Mutating an antibody Fv against a plasmid stabilization system protein

The target is a plasmid stabilization system protein from Verrucomicrobiota.

Target sequence: MIRELLRSDYFAADFEIAYAWYWRTAGESIARRYLEAVIRSVESLQRIPGQGRPRYFSHPELADIRSWRVAPPFDAHLVFYRCSENAVLLFRLLHGRRNLPSRLLEPPSAD

Starting Fv, numbered sequentially along each chain: VH: QITLKESGPTLVKPTQTLTLTCTVSGFDVLYYKMHWIRQPPGKALEWLGVILILGFTTYNAAFMSRLTITKDNSKNQVVLTMNNMDPVDTATYYCARLDPPPEALDYWGQGTLVTVSS VL: DIQMTQSPSSLSASVGDRVTITCKASQDIYNRLAWYQQKPGKAPKLLIYDASKRFTGVPDRFSGSGYGTDFTFTISSLQPEDIATYFCQQTLMNQNTFGQGTKLEIK

Here is the predicted structure of the unmutated complex.
């Protein structure tokens, strides 16, 4: 019943940038809580992959994407993912106020 | 007190697989990137690879075909596996922690000698 | 890959001298550079990060500067305990490459 969890290189880079930002700006304790919230959120998707919001972007490479908010208080961050019968693929981890279609296709940025 | 300790020292024969375990205390590997670096006798440091906080890995291109880094958060351990060892792989092997700030390798193990000979 | 070229490969100086070591990156690494000291038979120790910031407990005589591709490490007044090999390292993202090292000896 629990699907395999796969992660793209872009998802990994998105997380690393956010984690370093929290550590630098808000300290180790807040950064650790962000990591734990991300872990809980992706484990929830692994158990119930259908719970995320379907996203309907026109670009062909963004077909069949769902989004899921990171657990509070980090719910401004969205996990973008796809799921299949056998797997959940974590695609991106982005702040929800960005220009999403173009940001989803762009490489991760530390700026 | 933060400590990192590599297993060994190790003697392996050419073509054999090397396995090194880095055991840490004073911090939790869950929250840090962990690197492996080696130093052949009398030579410069060579970066081998890193395991990231979420368990993804990045390897030096020269080694990526035969190199695997894993971690066990519950045991506070990071494991290096390197296939098809050759005498040129003889070196001291280090594990090291990357602290998000200052984003540099702030704590290193003492190193373990790996000797590859027939 | 980002190549780090360190010079000189070895250096001999007297106690009290000002010592300068340089490191050049093959592409822009901004300020993402660290300097390490390695004494014989021991693991490297972090001295400088982000090109110019001293790590905790590092004496004031050690300093670094630079941005982009050209970086300088300086010991303002060489002490006997500073005999070591010194390495630079680019720390941009997860590609971590080291310079070849500078062996520092006392005359």
């Amino acid at each position: 019943m629990i699907r395999e969890l796969l992660r793209s290189d872009y998802f990994a880079a998105d997380f690393e940038i956010a984690y370093a930002w929290y550590w630098r700006t808000a300290g180790e304790s807040i950064a650790r809580r962000y990591l734990e919230a991300v872990i809980r959120s992706v484990e929830s998707l692994q158990r119930i992959p259908g719970q995320g919001r379907p996203r309907y972007f026109s670009h062909p490479e963004l077909a069949d994407i769902r989004s899921w908010r990171v657990a509070p208080p980090f719910d401004a961050h969205l996990v973008f993912y796809r799921c299949s019968e056998n797997a959940v693929l974590l695609f991106r981890l982005l702040h929800g106020r960005r220009n999403l279609p173009s940001r989803l296709l762009e490489p991760p940025s530390a700026d | 007190q933060i400590t990192l300790k590599e297993s060994g020292p190790t003697l392996v024969k050419p073509t054999q697989t090397l396995t090194l375990t880095c055991t840490v205390s004073g911090f939790d590997v869950l929250y840090y990137k962990m690197h492996w670096i080696r130093q052949p006798p009398g030579k410069a440091l060579e970066w081998l690879g890193v395991i990231l906080i979420l368990g993804f890995t990045t390897y030096n291109a020269a080694f990526m075909s035969r190199l695997t880094i894993t971690k066990d958060n519950s045991k506070n351990q990071v494991v290096l596996t390197m296939n098809n060892m050759d005498p040129v792989d003889t070196a001291t092997y280090y594990c090291a922690r990357l602290d998000p700030p200052p984003e540099a390798l702030d704590y290193w193990g003492q190193g373990t000698l790996v000797t590859v000979s027939s | 890959d980002i190549q780090m070229t360190q010079s000189p490969s070895s250096l001999s100086a007297s106690v009290g001298d000002r010592v300068t070591i340089t490191c050049k990156a093959s592409q822009d690494i901004y300020n993402r550079l660290a300097w390490y000291q390695q004494k014989p038979g021991k693991a490297p120790k972090l001295l400088i990060y982000d090109a110019s910031k001293r790590f905790t407990g590092v004496p004031d005589r050690f300093s670094g500067s630079g941005y982009g591709t050209d970086f300088t490490f300086t010991i303002s007044s060489l002490q006997p305990e500073d005999i070591a090999t010194y390495f630079c390292q680019q720390t941009l993202m997860n590609q971590n490459t080291f310079g070849q090292g500078t062996k520092l000896e006392i005359k």

All structures and binding effects described here are computed, not measured.

1. In silico, the heavy P100R variant's affinity declines sharply relative to the starting design, which remains the incumbent. Heavy Pro100, in CDR-H3, rests against target Tyr19 and Trp23, whereas the arginine variant cannot be placed reliably. A flexible, positively charged side chain probably suits this aromatic patch poorly.

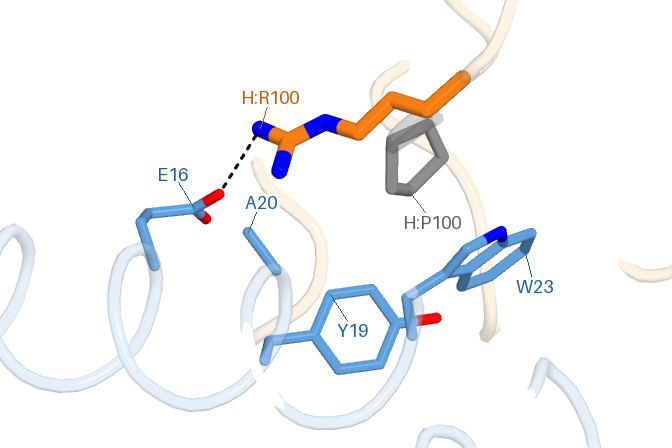
Heavy P100R, with the old side chain in gray, the new one in orange, and target Glu16, Tyr19, Ala20 and Trp23 in blue. In every panel, a dashed line is a polar contact in that particular model; a bond that most other predictions lack is treated as absent in the text.

2. With the incumbent as the baseline, heavy L54Q greatly lowers predicted affinity. Heavy Leu54, in CDR-H2, lies against target Phe15 and Leu35, and with glutamine no dependable complex emerges. Glutamine is similar in size, so the likely cost is placing a polar amide on a hydrophobic surface.

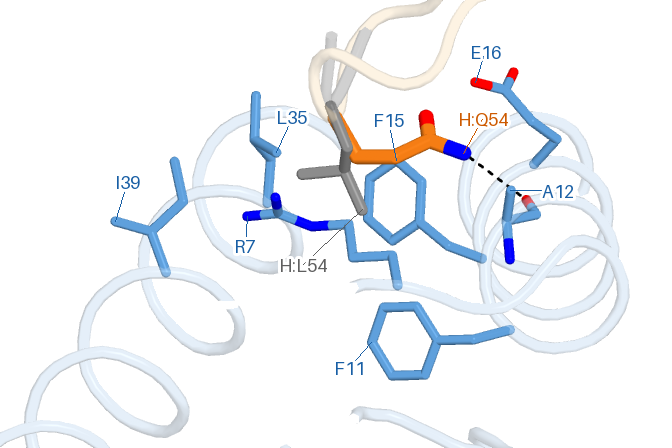
Heavy L54Q, with target residues including Phe11, Phe15, Leu35 and Ile39.

3. The next variant, heavy Y32V, is predicted to bind more weakly than the incumbent. Heavy Tyr32, in CDR-H1, meets target Trp23, while valine makes no consistent contact. Heavy Asp99 now touches that tryptophan, but apparently cannot make up for the missing ring.

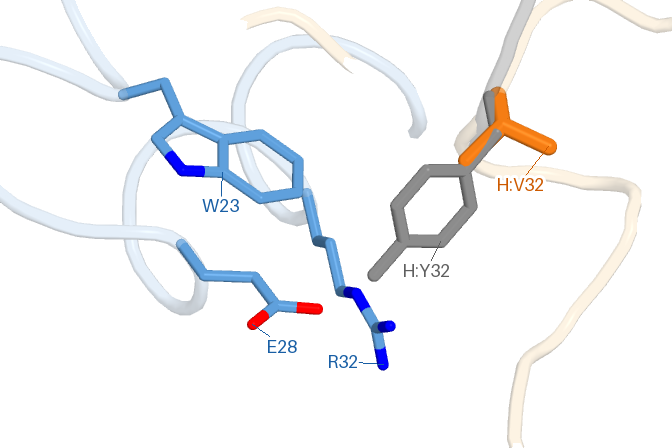
Heavy Y32V, with target Trp23, Glu28 and Arg32.

4. The computed affinity of heavy Y32Q falls far below the incumbent's. Its binding geometry is too uncertain to assign contacts. Since neither valine nor glutamine substitutes for tyrosine, the broad ring against target Trp23 seems to matter.

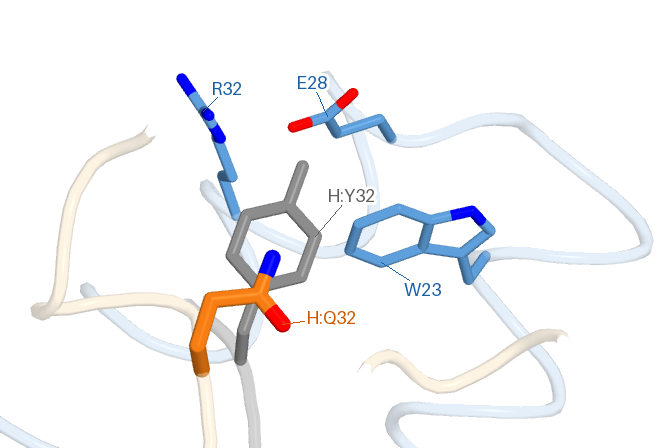
Heavy Y32Q, with target Trp23, Glu28 and Arg32.

5. Relative to the incumbent, heavy P101G raises predicted affinity and is carried forward. In CDR-H3, proline sits against target Trp23, whereas glycine only grazes target Trp23 and Arg24. Heavy Glu103 gains a salt bridge to target Arg24, although light Arg32 also brings a positive charge nearby. Glycine's backbone freedom may let the loop settle more favorably.

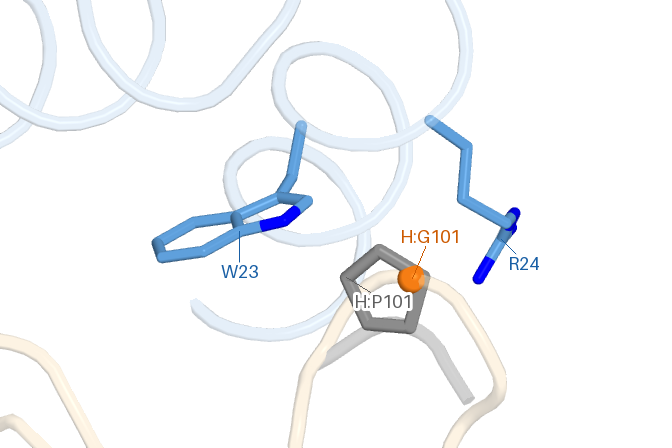
Heavy P101G, with target Trp23 and Arg24.

6. Heavy L54K is expected to bind more weakly than the incumbent. Leucine's contacts, now with target Phe11 and Phe15, give way to a backbone hydrogen bond with target Arg7. Heavy Leu52 and Phe56 pick up the phenylalanines, but heavy Ile53 loses target Phe15 and Tyr19. The charged side chain appears to disturb the loop's hydrophobic fit.

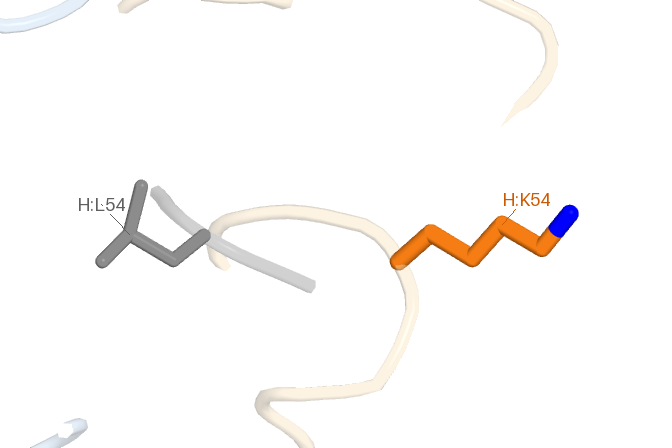
Heavy L54K, with the old binder laid onto the new pose and no target residue near enough to draw.

7. In silico, the heavy Y31D variant's affinity drops steeply from the incumbent's. Heavy Tyr31, in CDR-H1, leans on target Arg32 and Leu35, hydrogen-bonds to target Glu36, and makes a backbone hydrogen bond to target Tyr19. Aspartate yields no trustworthy arrangement, plausibly because it is too short for this surface and repels the glutamate.

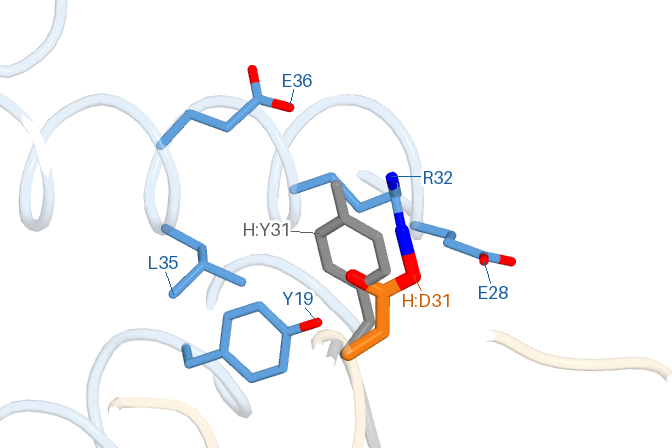
Heavy Y31D, with target Tyr19, Glu28, Arg32, Leu35 and Glu36.

8. Against the incumbent, heavy I53P raises modelled affinity and is kept alongside P101G. At this CDR-H2 position, proline retains isoleucine's contacts with target Tyr19 and Leu35 but gives up Phe15. Meanwhile heavy Leu54 gains target Leu35 and Ile39, and heavy Phe56 gains target Phe11. Proline's constrained backbone may help by positioning its neighbors.

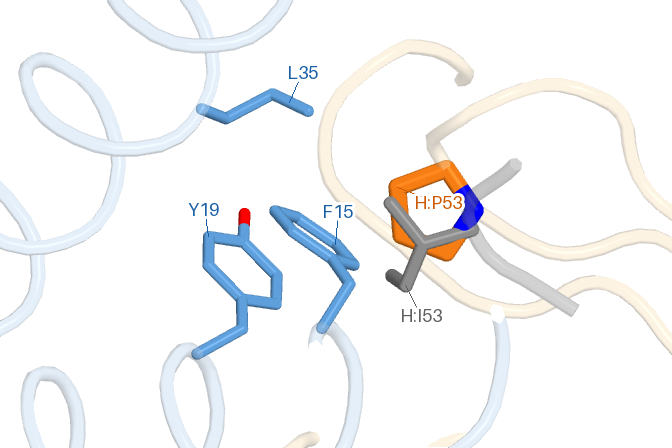
Heavy I53P, with target Phe15, Tyr19 and Leu35.

9. Heavy Y31W is predicted to bind far more weakly than the incumbent. Tryptophan preserves the backbone bond to target Tyr19 and the packing against target Arg32, Leu35 and Glu36, but loses the hydrogen bond to Glu36. This suggests that tyrosine's hydroxyl matters, though the larger ring may also fit less well.

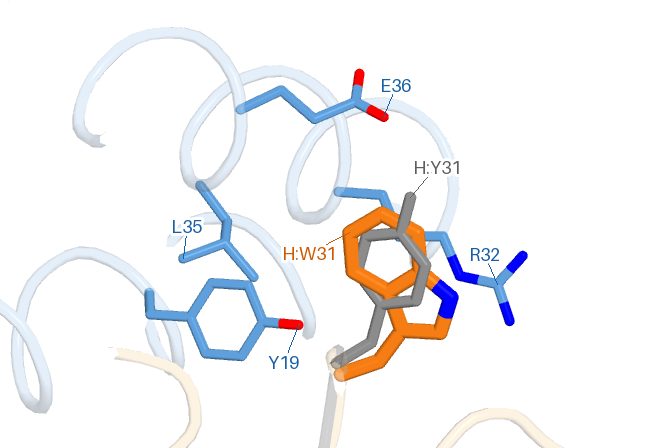
Heavy Y31W, with target Tyr19, Arg32, Leu35 and Glu36.

10. The computed affinity of heavy D99S is on par with the incumbent's, and the mutation is not retained. Aspartate and serine alike only brush target Trp23 from CDR-H3, so the charge here probably contributes little.

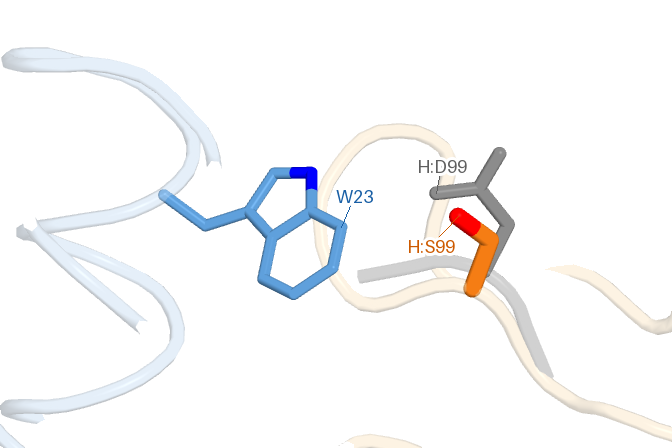
Heavy D99S, with target Trp23.

11. With the incumbent as the baseline, heavy P100Y raises predicted affinity and joins I53P and P101G. Proline by now contacts only target Trp23; tyrosine spans target Glu16, Tyr19, Ala20 and Trp23 and hydrogen-bonds to Glu16. Heavy Leu54 also gains a backbone bond to target Arg7, while heavy Lys33 loses its packing against target Glu16 and light Lys53 nears the like-charged target Arg24. Unlike arginine earlier, a neutral ring with a polar tip seems to match this helical face.

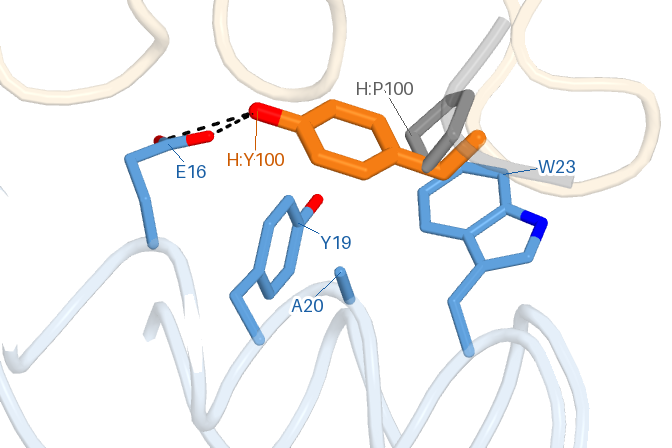
Heavy P100Y, with target Glu16, Tyr19, Ala20 and Trp23.

12. Heavy L54Y is expected to bind less strongly than the incumbent. Tyrosine keeps the backbone bond to target Arg7 and contact with target Leu35 and Ile39, but trades Phe15 for Val38. Heavy Pro53 loses target Leu35, and heavy Tyr100 loses target Glu16, which gains a hydrogen bond with light Asn94. The extra bulk may displace otherwise useful contacts.

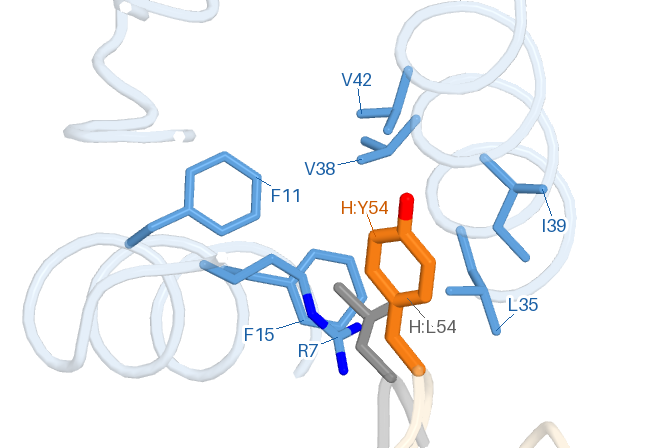
Heavy L54Y, with target residues including Arg7, Phe15, Leu35, Val38 and Ile39.

13. In silico, the heavy E103R variant's affinity is level with that of the incumbent, which stays. In CDR-H3, heavy Glu103 now only skims target Ala20 and Arg24. Arginine lies against target Arg24 despite their like charges, while light Arg32 is no longer close to it. These effects may roughly cancel.

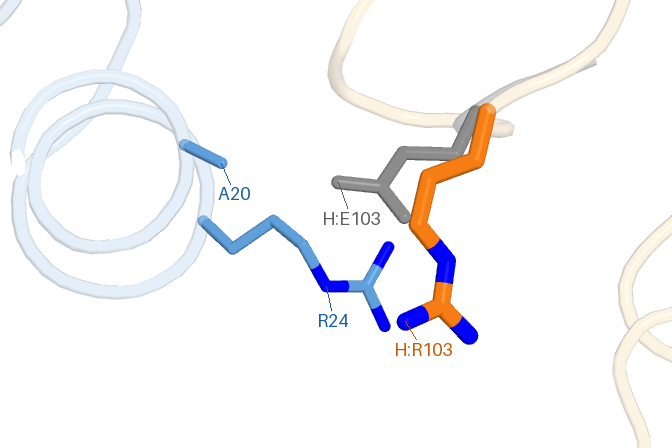
Heavy E103R, with target Ala20 and Arg24.

14. Compared with the incumbent, heavy P53K greatly lowers predicted affinity. Lysine keeps contact with target Tyr19 and Leu35 and adds a salt bridge to target Glu16. However, heavy Tyr31 loses its backbone bond to target Tyr19, and heavy Tyr32 loses both target Trp23 and a hydrogen bond to target Glu28. Although heavy Leu30 gains target Ile39, the disruption of CDR-H1 probably outweighs the gains.

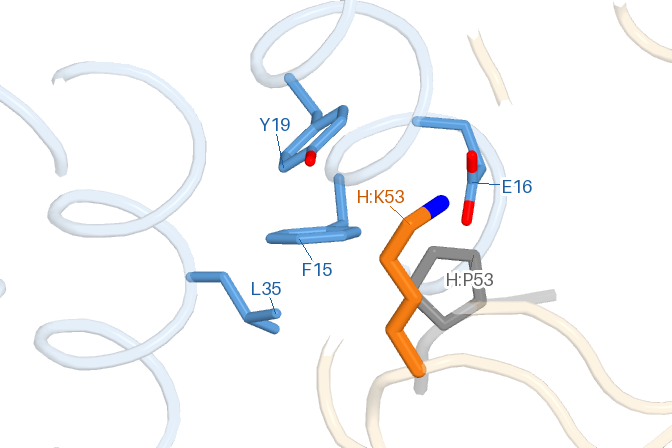
Heavy P53K, with target Phe15, Glu16, Tyr19 and Leu35.

15. Heavy Y31R is modelled to bind far more weakly than the incumbent. Arginine could in principle pair with target Glu36, tyrosine's hydrogen-bond partner, but no credible binding mode results. Loss of the ring against target Leu35 and repulsion from target Arg32 are possible causes.

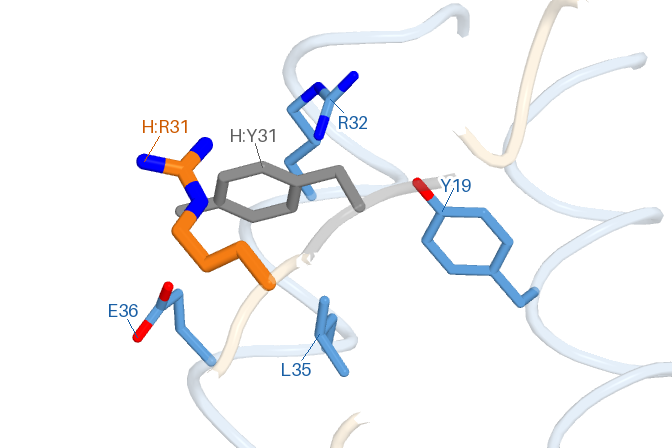
Heavy Y31R, with target Tyr19, Arg32, Leu35 and Glu36.

The best design is variant 11, carrying heavy I53P, P100Y and P101G. Its interface is modelled with confidence, and its predicted affinity is far above that of the starting design.

Final sequence: VH: QITLKESGPTLVKPTQTLTLTCTVSGFDVLYYKMHWIRQPPGKALEWLGVILPLGFTTYNAAFMSRLTITKDNSKNQVVLTMNNMDPVDTATYYCARLDYGPEALDYWGQGTLVTVSS VL: DIQMTQSPSSLSASVGDRVTITCKASQDIYNRLAWYQQKPGKAPKLLIYDASKRFTGVPDRFSGSGYGTDFTFTISSLQPEDIATYFCQQTLMNQNTFGQGTKLEIK

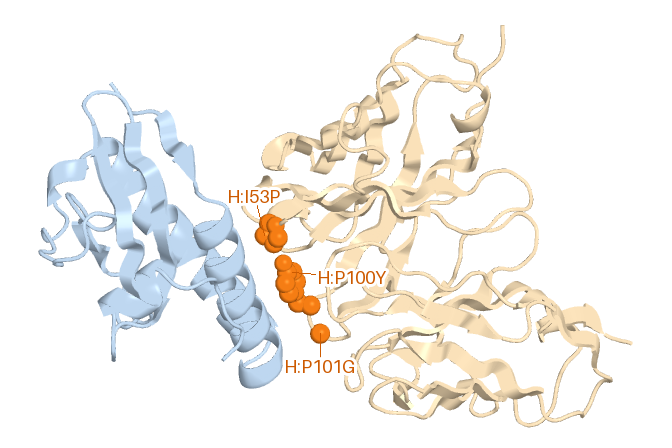
The final complex, with the target in pale blue, the binder in pale orange, and heavy I53P, P100Y and P101G as orange spheres.

For this largely helical site, the predictions favor aromatic and hydrophobic contacts from the heavy chain, supported by hydrogen bonds. Tyrosine is the best residue tried at heavy 31, facing target Leu35 and Glu36; at heavy 32, facing target Trp23 and Glu28; and at heavy 100, reaching from target Glu16 to Trp23. Heavy 54 favors a medium-sized hydrophobic side chain, leucine, against target Phe15, Leu35 and Ile39. Proline at heavy 53 and glycine at heavy 101 appear to help through loop shape, and in the final model the glycine backbone hydrogen-bonds to target Arg24.

Heavy Leu30, Leu52 and Phe56 add packing, and salt bridges join heavy Lys33 to target Glu16 and light Asp50 to target Arg24, but no variant tests their importance. Heavy 99 and 103 tolerate the substitutions tried.

The predictions argue against replacing either CDR-H1 tyrosine, putting polar or bulkier residues at heavy 54, and adding positive charge at heavy 53 or 100. They also favor judging a mutation by the whole interface, since a new salt bridge can come with larger losses in a neighboring loop.